A lone tryptophan, flanked by arginines on its helix, marks one side of this site on the mitochondrial Cx9C motif-containing protein 4 of Agaricomycetes. The binder is a 125-residue nanobody, numbered sequentially along its chain. Every structure and every shift in binding described here is computed, and none has been checked by experiment.

Target sequence: MSDTVRSCHAEARTLGSCLDANAYRPDKCDKLVKALYLCCDEMYKKGGRGAESSACPMQSVVERWLKRHTDADVDSRG

Starting nanobody: QVQLVESGGGLVQPGGSLRLSCAASGFFFRIFRMNWVRQPPGKGLEWVSDIPTTSKKTTYADSVEGRFTIIRDNDKKMVYLQMTSLKTEDTAVYYCARGDGVYDSSRSIDDLDYEGQGTQVTVSS

The two are predicted to dock like this:
Amino acid sequence: MSDTVRSCHAEARTLGSCLDANAYRPDKCDKLVKALYLCCDEMYKKGGRGAESSACPMQSVVERWLKRHTDADVDSRG
Amino acid sequence: QVQLVESGGGLVQPGGSLRLSCAASGFFFRIFRMNWVRQPPGKGLEWVSDIPTTSKKTTYADSVEGRFTIIRDNDKKMVYLQMTSLKTEDTAVYYCARGDGVYDSSRSIDDLDYEGQGTQVTVSS
Repeated sequence: MSDTVRSCHAEARTLGSCLDANAYRPDKCDKLVKALYLCCDEMYKKGGRGAESSACPMQSVVERWLKRHTDADVDSRG
Repeated sequence: QVQLVESGGGLVQPGGSLRLSCAASGFFFRIFRMNWVRQPPGKGLEWVSDIPTTSKKTTYADSVEGRFTIIRDNDKKMVYLQMTSLKTEDTAVYYCARGDGVYDSSRSIDDLDYEGQGTQVTVSS
């Protein structure tokens, strides 16, 4: 049963492929890291305290990374 | 669920060698950087080494540089710490820890997960 919360596995696989192709320049994969972390952030916010995924860092890590790596204010209109 | 299981610790004489292993499961191992940290008796946690997912540049605490080597095997989801020229000061419980995603910029314990029980290394005459 996997019909409740996003797993972010697709984002992790895409990031993995990018990292494989850019072993000496992982910064080229920053957009994909952001996409993964946005997916993970959504999972944590919707899934509550017990939410987790094999593709996601801890919530605190995701939140700190996103705060440091976004130029725009958070779009709260949803 | 994330599991990190350390092994390979033991009692060794000064000058000796030991290789620690860490088996990882429950997460996408290859997109995370991995670390070793240690806790000497009666002291707090101390960062030891970092290995990035895709970078060939490993980093080490000054106290272990030149003596310890961190290695990862993404296919087997394993991290190793090869220790040589061991000193009594290296006595500690050693923990494998997951880093903060894909960046290889941290030389600190602030952004690390701790999983499992650790493995005891004792360097004594």

## Trial 1: G101I

Would swapping the starting design for the G101I variant improve our hit? Yes, an improvement is predicted.

Binder position 101 lies in the stretch where CDR3 normally falls. Glycine there only grazes target Tyr37, whereas isoleucine packs against target Val33, Leu36, Tyr37 and Pro57 and hydrogen-bonds to Tyr37 through its backbone. The branched side chain probably fills a hydrophobic patch that glycine leaves vacant. Binder Arg98 also gains a hydrogen bond to the backbone of target Cys56. This variant becomes the running best.

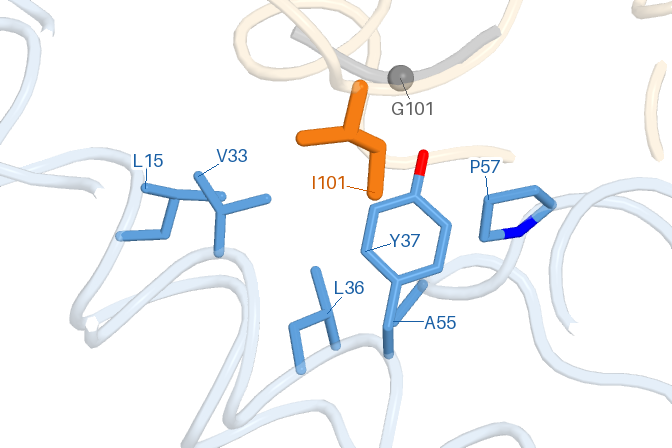
G101I beside target Val33, Leu36, Tyr37 and Pro57, with the old residue gray, the new one orange and the target's residues blue. The close-ups each come from a single predicted structure, whose polar contacts are dashed; only those that persist from model to model count as bonds in the text.

## Trial 2: G26N

Does G26N disrupt the binder's association with the target? No, predicted association is essentially unaffected.

Glycine and asparagine alike only brush target Ser54 from this CDR1 position, so the added amide seems to find no partner. The running best stays.

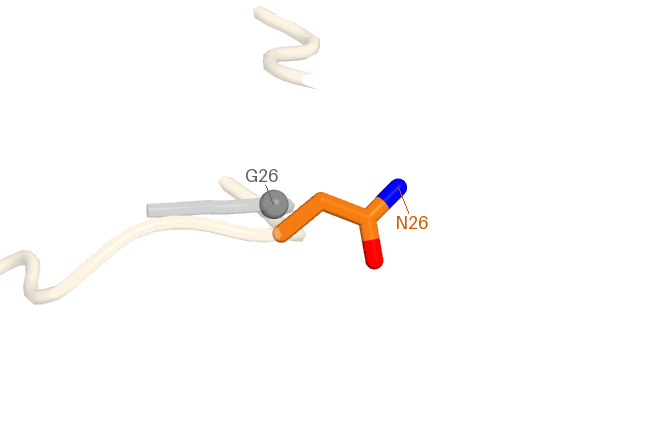
G26N, with no target residue near enough to draw.

## Trial 3: R30L+F32M+D110M

Suppose someone swaps in R30L+F32M+D110M. Is that an upgrade for binding? No, a large downgrade is predicted.

In the running best, CDR1's Arg30 forms a salt bridge with target Asp20, and its neighbor Phe32 rests on target Ala55, Cys56 and Pro57. Binder Asp110 hardly reaches target Arg64. The variant cannot be placed reliably, so its contacts are unknown, but losing both a charge pair and an aromatic ring is a plausible cause. It is discarded.

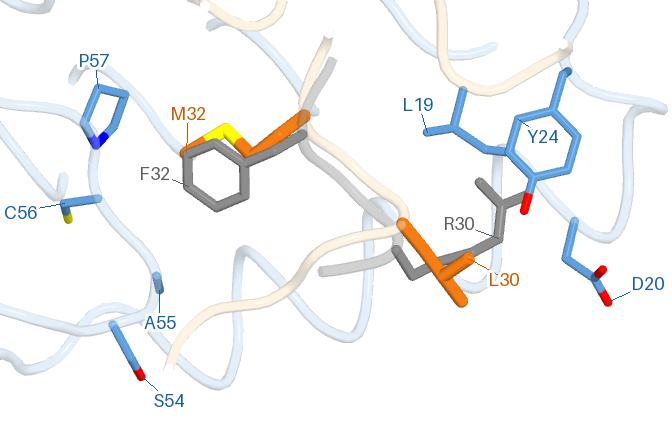
R30L and F32M near target Asp20, Ala55, Cys56 and Pro57.

## Trial 4: I31L+Y103T+D111R

What is I31L+Y103T+D111R likely to do to binding? It is predicted to diminish it greatly.

Beforehand, CDR1's Ile31 touches target Ala12 and Leu15, binder Tyr103 packs against target Pro26 and hydrogen-bonds to its backbone, and binder Asp111 pairs with target Arg64. No dependable pose emerges afterward. The charge reversal could repel Arg64, though the reshaped and shortened side chains may matter as much. None is kept.

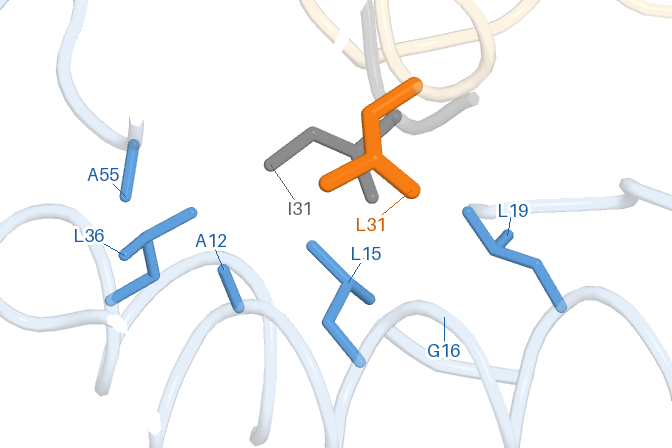
I31L among target Ala12, Leu15 and Leu19.

## Trial 5: T54Y+D100Y+D110F

Would trading the running best for T54Y+D100Y+D110F improve our hit? No, it is modelled as a lateral change.

In CDR2, Tyr54 keeps threonine's contact with target Ala23, adds Leu19 and hydrogen-bonds to Asp20. Binder Tyr100 reaches target Trp65 as well as Val61, while binder Phe110 merely skims the surface. Other contacts come and go, with binder Lys56 leaving target Tyr24 and binder Val102 leaving Trp65. Gains and losses may cancel, and the running best stands.

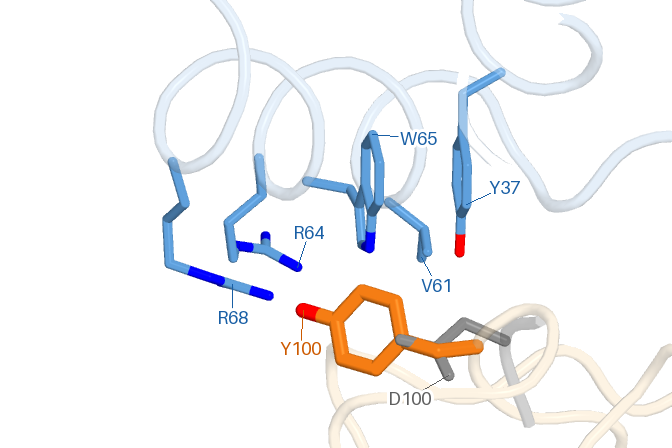
D100Y beside target Tyr37, Val61 and Trp65.

## Trial 6: R30I+F32T+Y103V

Does R30I+F32T+Y103V disrupt association? Yes, severe disruption is predicted.

These substitutions remove the binder's charge facing target Asp20 and its rings on target Pro57 and Pro26. Short, branched replacements probably cannot span those gaps, but with no trustworthy pose and three simultaneous changes, the blame cannot be divided. The variant is dropped.

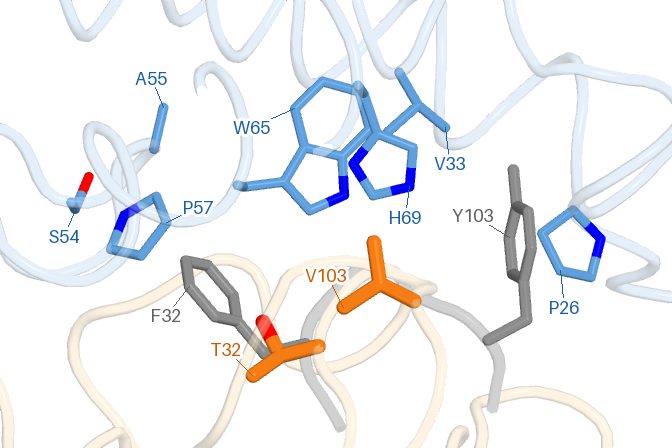
F32T and Y103V with target Pro26, Val33, Ala55 and Pro57.

## Trial 7: I101H

Would swapping in I101H be an upgrade for binding? No, the prediction is a downgrade.

Binder His101 retains the backbone hydrogen bond to target Tyr37 and adds one from its side chain, but loses isoleucine's packing against target Val33, Leu36, Tyr37 and Pro57. Taken with the glycine result, this suggests that the patch rewards nonpolar bulk more than extra hydrogen bonding. Isoleucine stays.

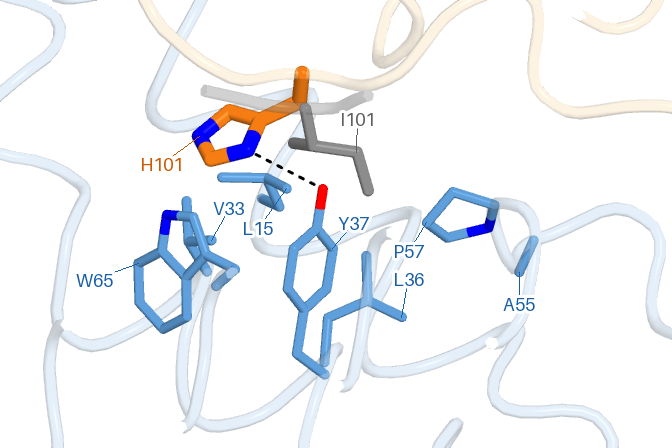
I101H facing target Val33, Leu36, Tyr37 and Pro57.

## Trial 8: F28L+R98I+D100V

What is the likely effect of F28L+R98I+D100V? Binding is expected to fall sharply.

CDR1's Phe28 ordinarily lies against target His9, Ala12 and Ala55, with a backbone-to-backbone hydrogen bond to Ser54. Binder Arg98 bonds to the backbone of target Cys56, and binder Asp100 touches target Val61. The variant's placement is uncertain. Leucine offers less flat surface than phenylalanine, and isoleucine's side chain cannot hydrogen-bond, so either could contribute. The running best is unchanged.

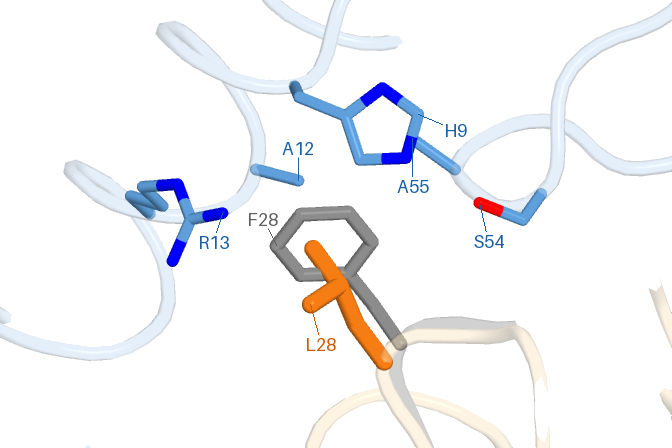
F28L near target His9, Ala12, Ser54 and Ala55.

## Trial 9: F32I+Y103R+D110E

Would moving to F32I+Y103R+D110E improve our hit? No, a major setback is predicted.

The binder again gives up the rings that meet target Pro57 and Pro26, and again no convincing complex results. Aromatic faces often stack well on proline, making their loss a likelier cause than lengthening the acid near target Arg64, although nothing here isolates it. The variant is set aside.

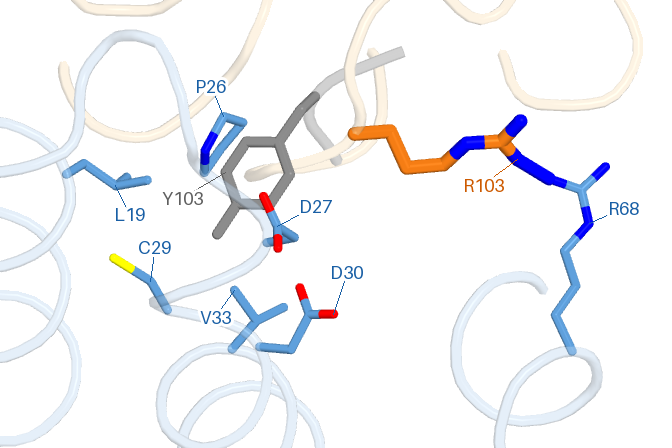
Y103R beside target Pro26, Asp27, Asp30 and Val33.

## Trial 10: T54V+D110E

Does T54V+D110E disrupt association? No, it is predicted to promote it.

In CDR2, valine replaces threonine's hydroxyl with a methyl and touches target Pro26 as well as Ala23, both nonpolar. Binder Glu110 makes a backbone hydrogen bond to target Arg64, which aspartate scarcely reaches, and binder Tyr114 settles onto target Met58. Either substitution could be responsible, and both enter the running best.

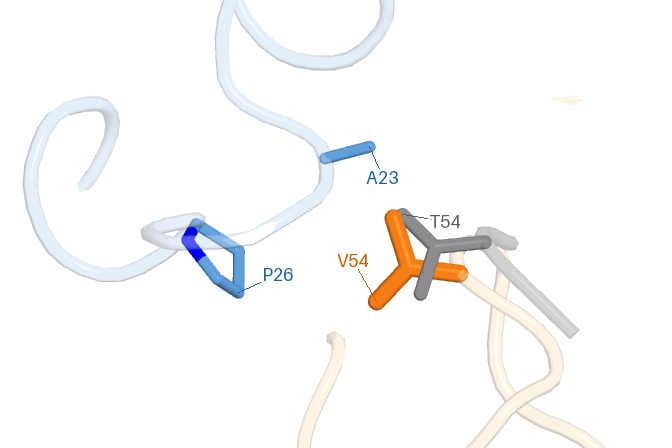
T54V next to target Ala23 and Pro26.

## Trial 11: D100T+Y103F

Suppose D100T+Y103F goes in. Is that an upgrade? No, it is a computed downgrade.

Binder Tyr103 now packs against target Pro26, Asp27 and Val33 and hydrogen-bonds to Asp30. Phenylalanine, lacking the hydroxyl, loses that bond and lies against target Leu19 and Pro26. Binder position 100 makes only glancing contact either way, and the bond from binder Glu110 to target Arg64 disappears. The missing hydroxyl is the likelier cause. The pair is rejected.

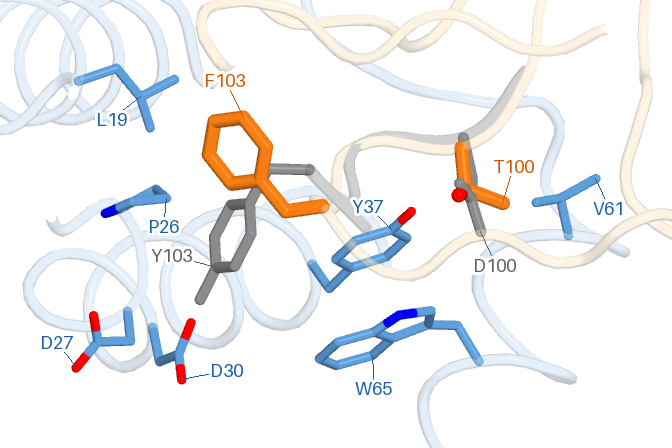
D100T and Y103F with target Leu19, Pro26, Asp30 and Val61.

## Trial 12: F27N

What is F27N likely to do to binding? Diminish it, according to the prediction.

CDR1's Phe27 leans on target Ser54, which the smaller asparagine hardly meets. Despite some new contacts, binder Phe28 loses its backbone bond to that serine, and binder Asp113 and Tyr114 lose contacts with target Met58. The ring may help seat the binder along this target loop, and it is retained.

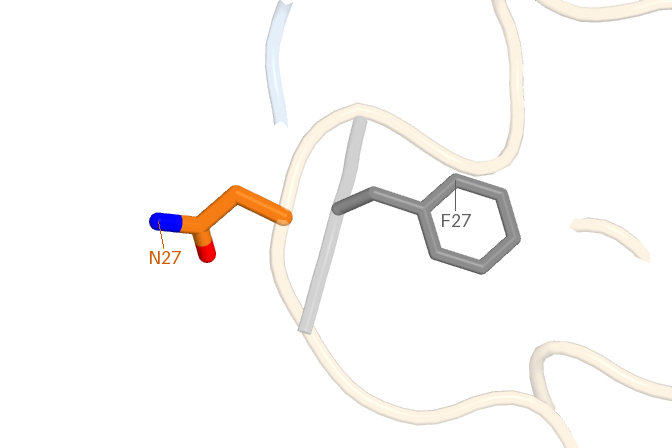
F27N, with the old binder laid onto the new pose and no target residue close enough to draw.

## Trial 13: T53P+D100T+S108D

Would replacing the running best with T53P+D100T+S108D improve our hit? Yes, the modelled result is an improvement.

The substituted residues' contacts do not explain it. CDR2's Pro53 gives up threonine's faint touch on target Leu19, binder position 100 remains marginal, and position 108 has no lasting contact before or after. The effect may be indirect: binder Val102 gains target Leu19 and Val33, and binder Asp113 gains target Val61, though some packing is lost elsewhere. All three substitutions carry forward.

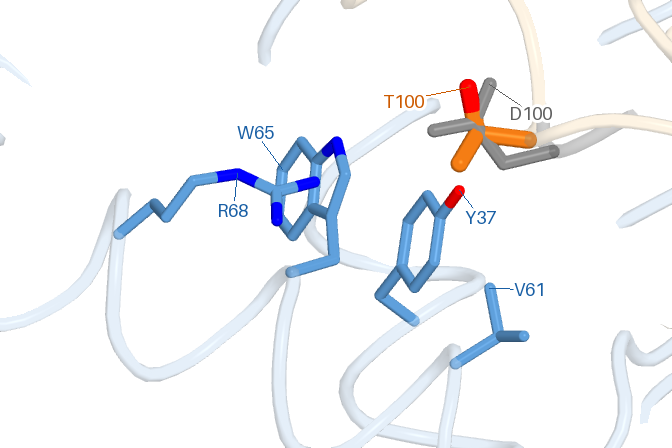
D100T near target Tyr37, Val61, Trp65 and Arg68.

## Trial 14: S55D+S106G+I109L

Does S55D+S106G+I109L disrupt association? No, computed association is promoted.

None of the old residues holds the target steadily, and among the new ones only CDR2's Asp55 even brushes it, at target Ala23 and Pro26. However, binder Asp104 now packs against target Arg68 and hydrogen-bonds to His69, while binder Val54 regains target Ala23. A change in loop shape could account for this. The variant becomes the running best.

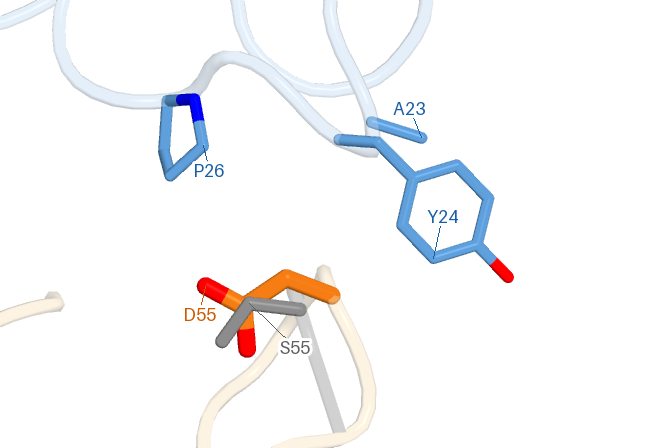
S55D beside target Ala23, Tyr24 and Pro26.

## Trial 15: F28P+D55S+T100Q

Would introducing F28P+D55S+T100Q be an upgrade for binding? No, a steep downgrade is expected.

Proline at CDR1 position 28 keeps target Ala12 and Ala55 but loses His9, Arg13 and Ser54, including the backbone hydrogen bond. It has neither an aromatic face nor a backbone NH, which may explain the loss. Binder Ser55 also drifts out of contact, and binder position 100 shifts from target Trp65 to Val61, so proline cannot be blamed alone. The running best stays.

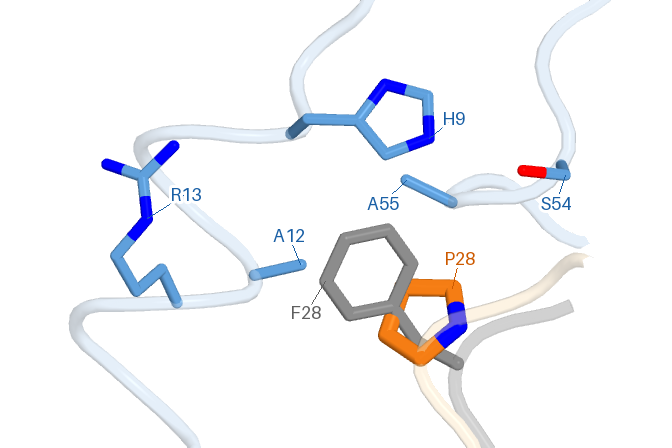
F28P among target His9, Ala12, Arg13, Ser54 and Ala55.

## Trial 16: Y114R

What is Y114R likely to do to binding? It is predicted to weaken it substantially.

Binder Tyr114 rests on Met58 in a target loop, whereas arginine finds no stable partner. Neighboring binder Asp113 also loses its bond to the Met58 backbone and its packing against target Val61. Methionine probably suits an aromatic ring better than a flexible, charged chain. Tyrosine is kept.

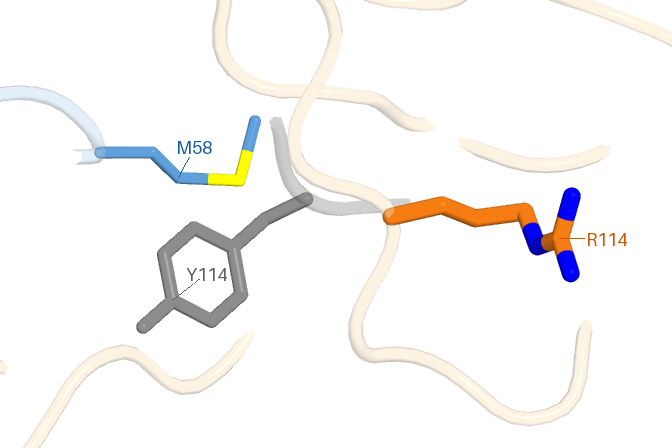
Y114R next to target Met58.

## What the target wants

The overall best is the design from trial 14, predicted to bind far better than the start. It carries T53P+T54V+S55D+D100T+G101I+S106G+S108D+I109L+D110E.

Final nanobody: QVQLVESGGGLVQPGGSLRLSCAASGFFFRIFRMNWVRQPPGKGLEWVSDIPPVDKKTTYADSVEGRFTIIRDNDKKMVYLQMTSLKTEDTAVYYCARGTIVYDSGRDLEDLDYEGQGTQVTVSS

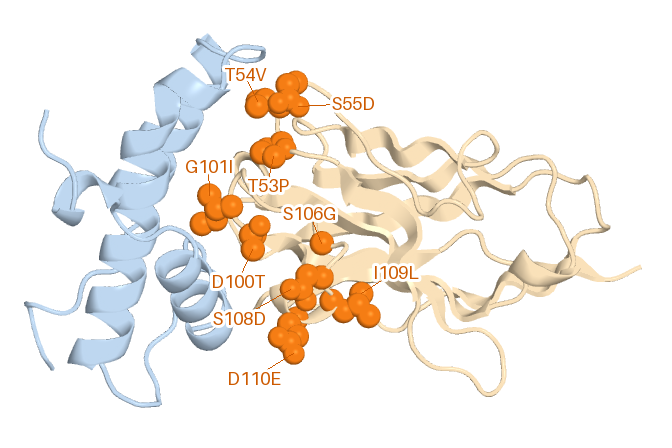
The whole final complex, with the target pale blue, the binder pale orange and the side chains that differ from the start as orange spheres.

The predictions most clearly favor three binder features, each tested alone: a branched hydrophobic residue at 101 for the patch around target Leu36, Tyr37 and Pro57, phenylalanine at 27 against target Ser54, and tyrosine at 114 against target Met58.

Grouped substitutions suggest, less firmly, keeping the binder's rings at 28 and 32, Ile31 against the helix bearing target Leu15, and a small nonpolar residue at binder position 54. Around this core, the modelled interface pairs binder Arg30 with target Asp20, binder Tyr103 with target Asp30, binder Arg98 with the backbone of target Cys56, and binder Asp104 and Asp111 with the basic patch of target Arg64 and Arg68.

The predictions argue against putting polar side chains at binder positions 27, 101 or 114, stripping away aromatic rings, or removing or reversing paired charges. They favor a well-filled nonpolar center with matched charges and hydrogen bonds around it.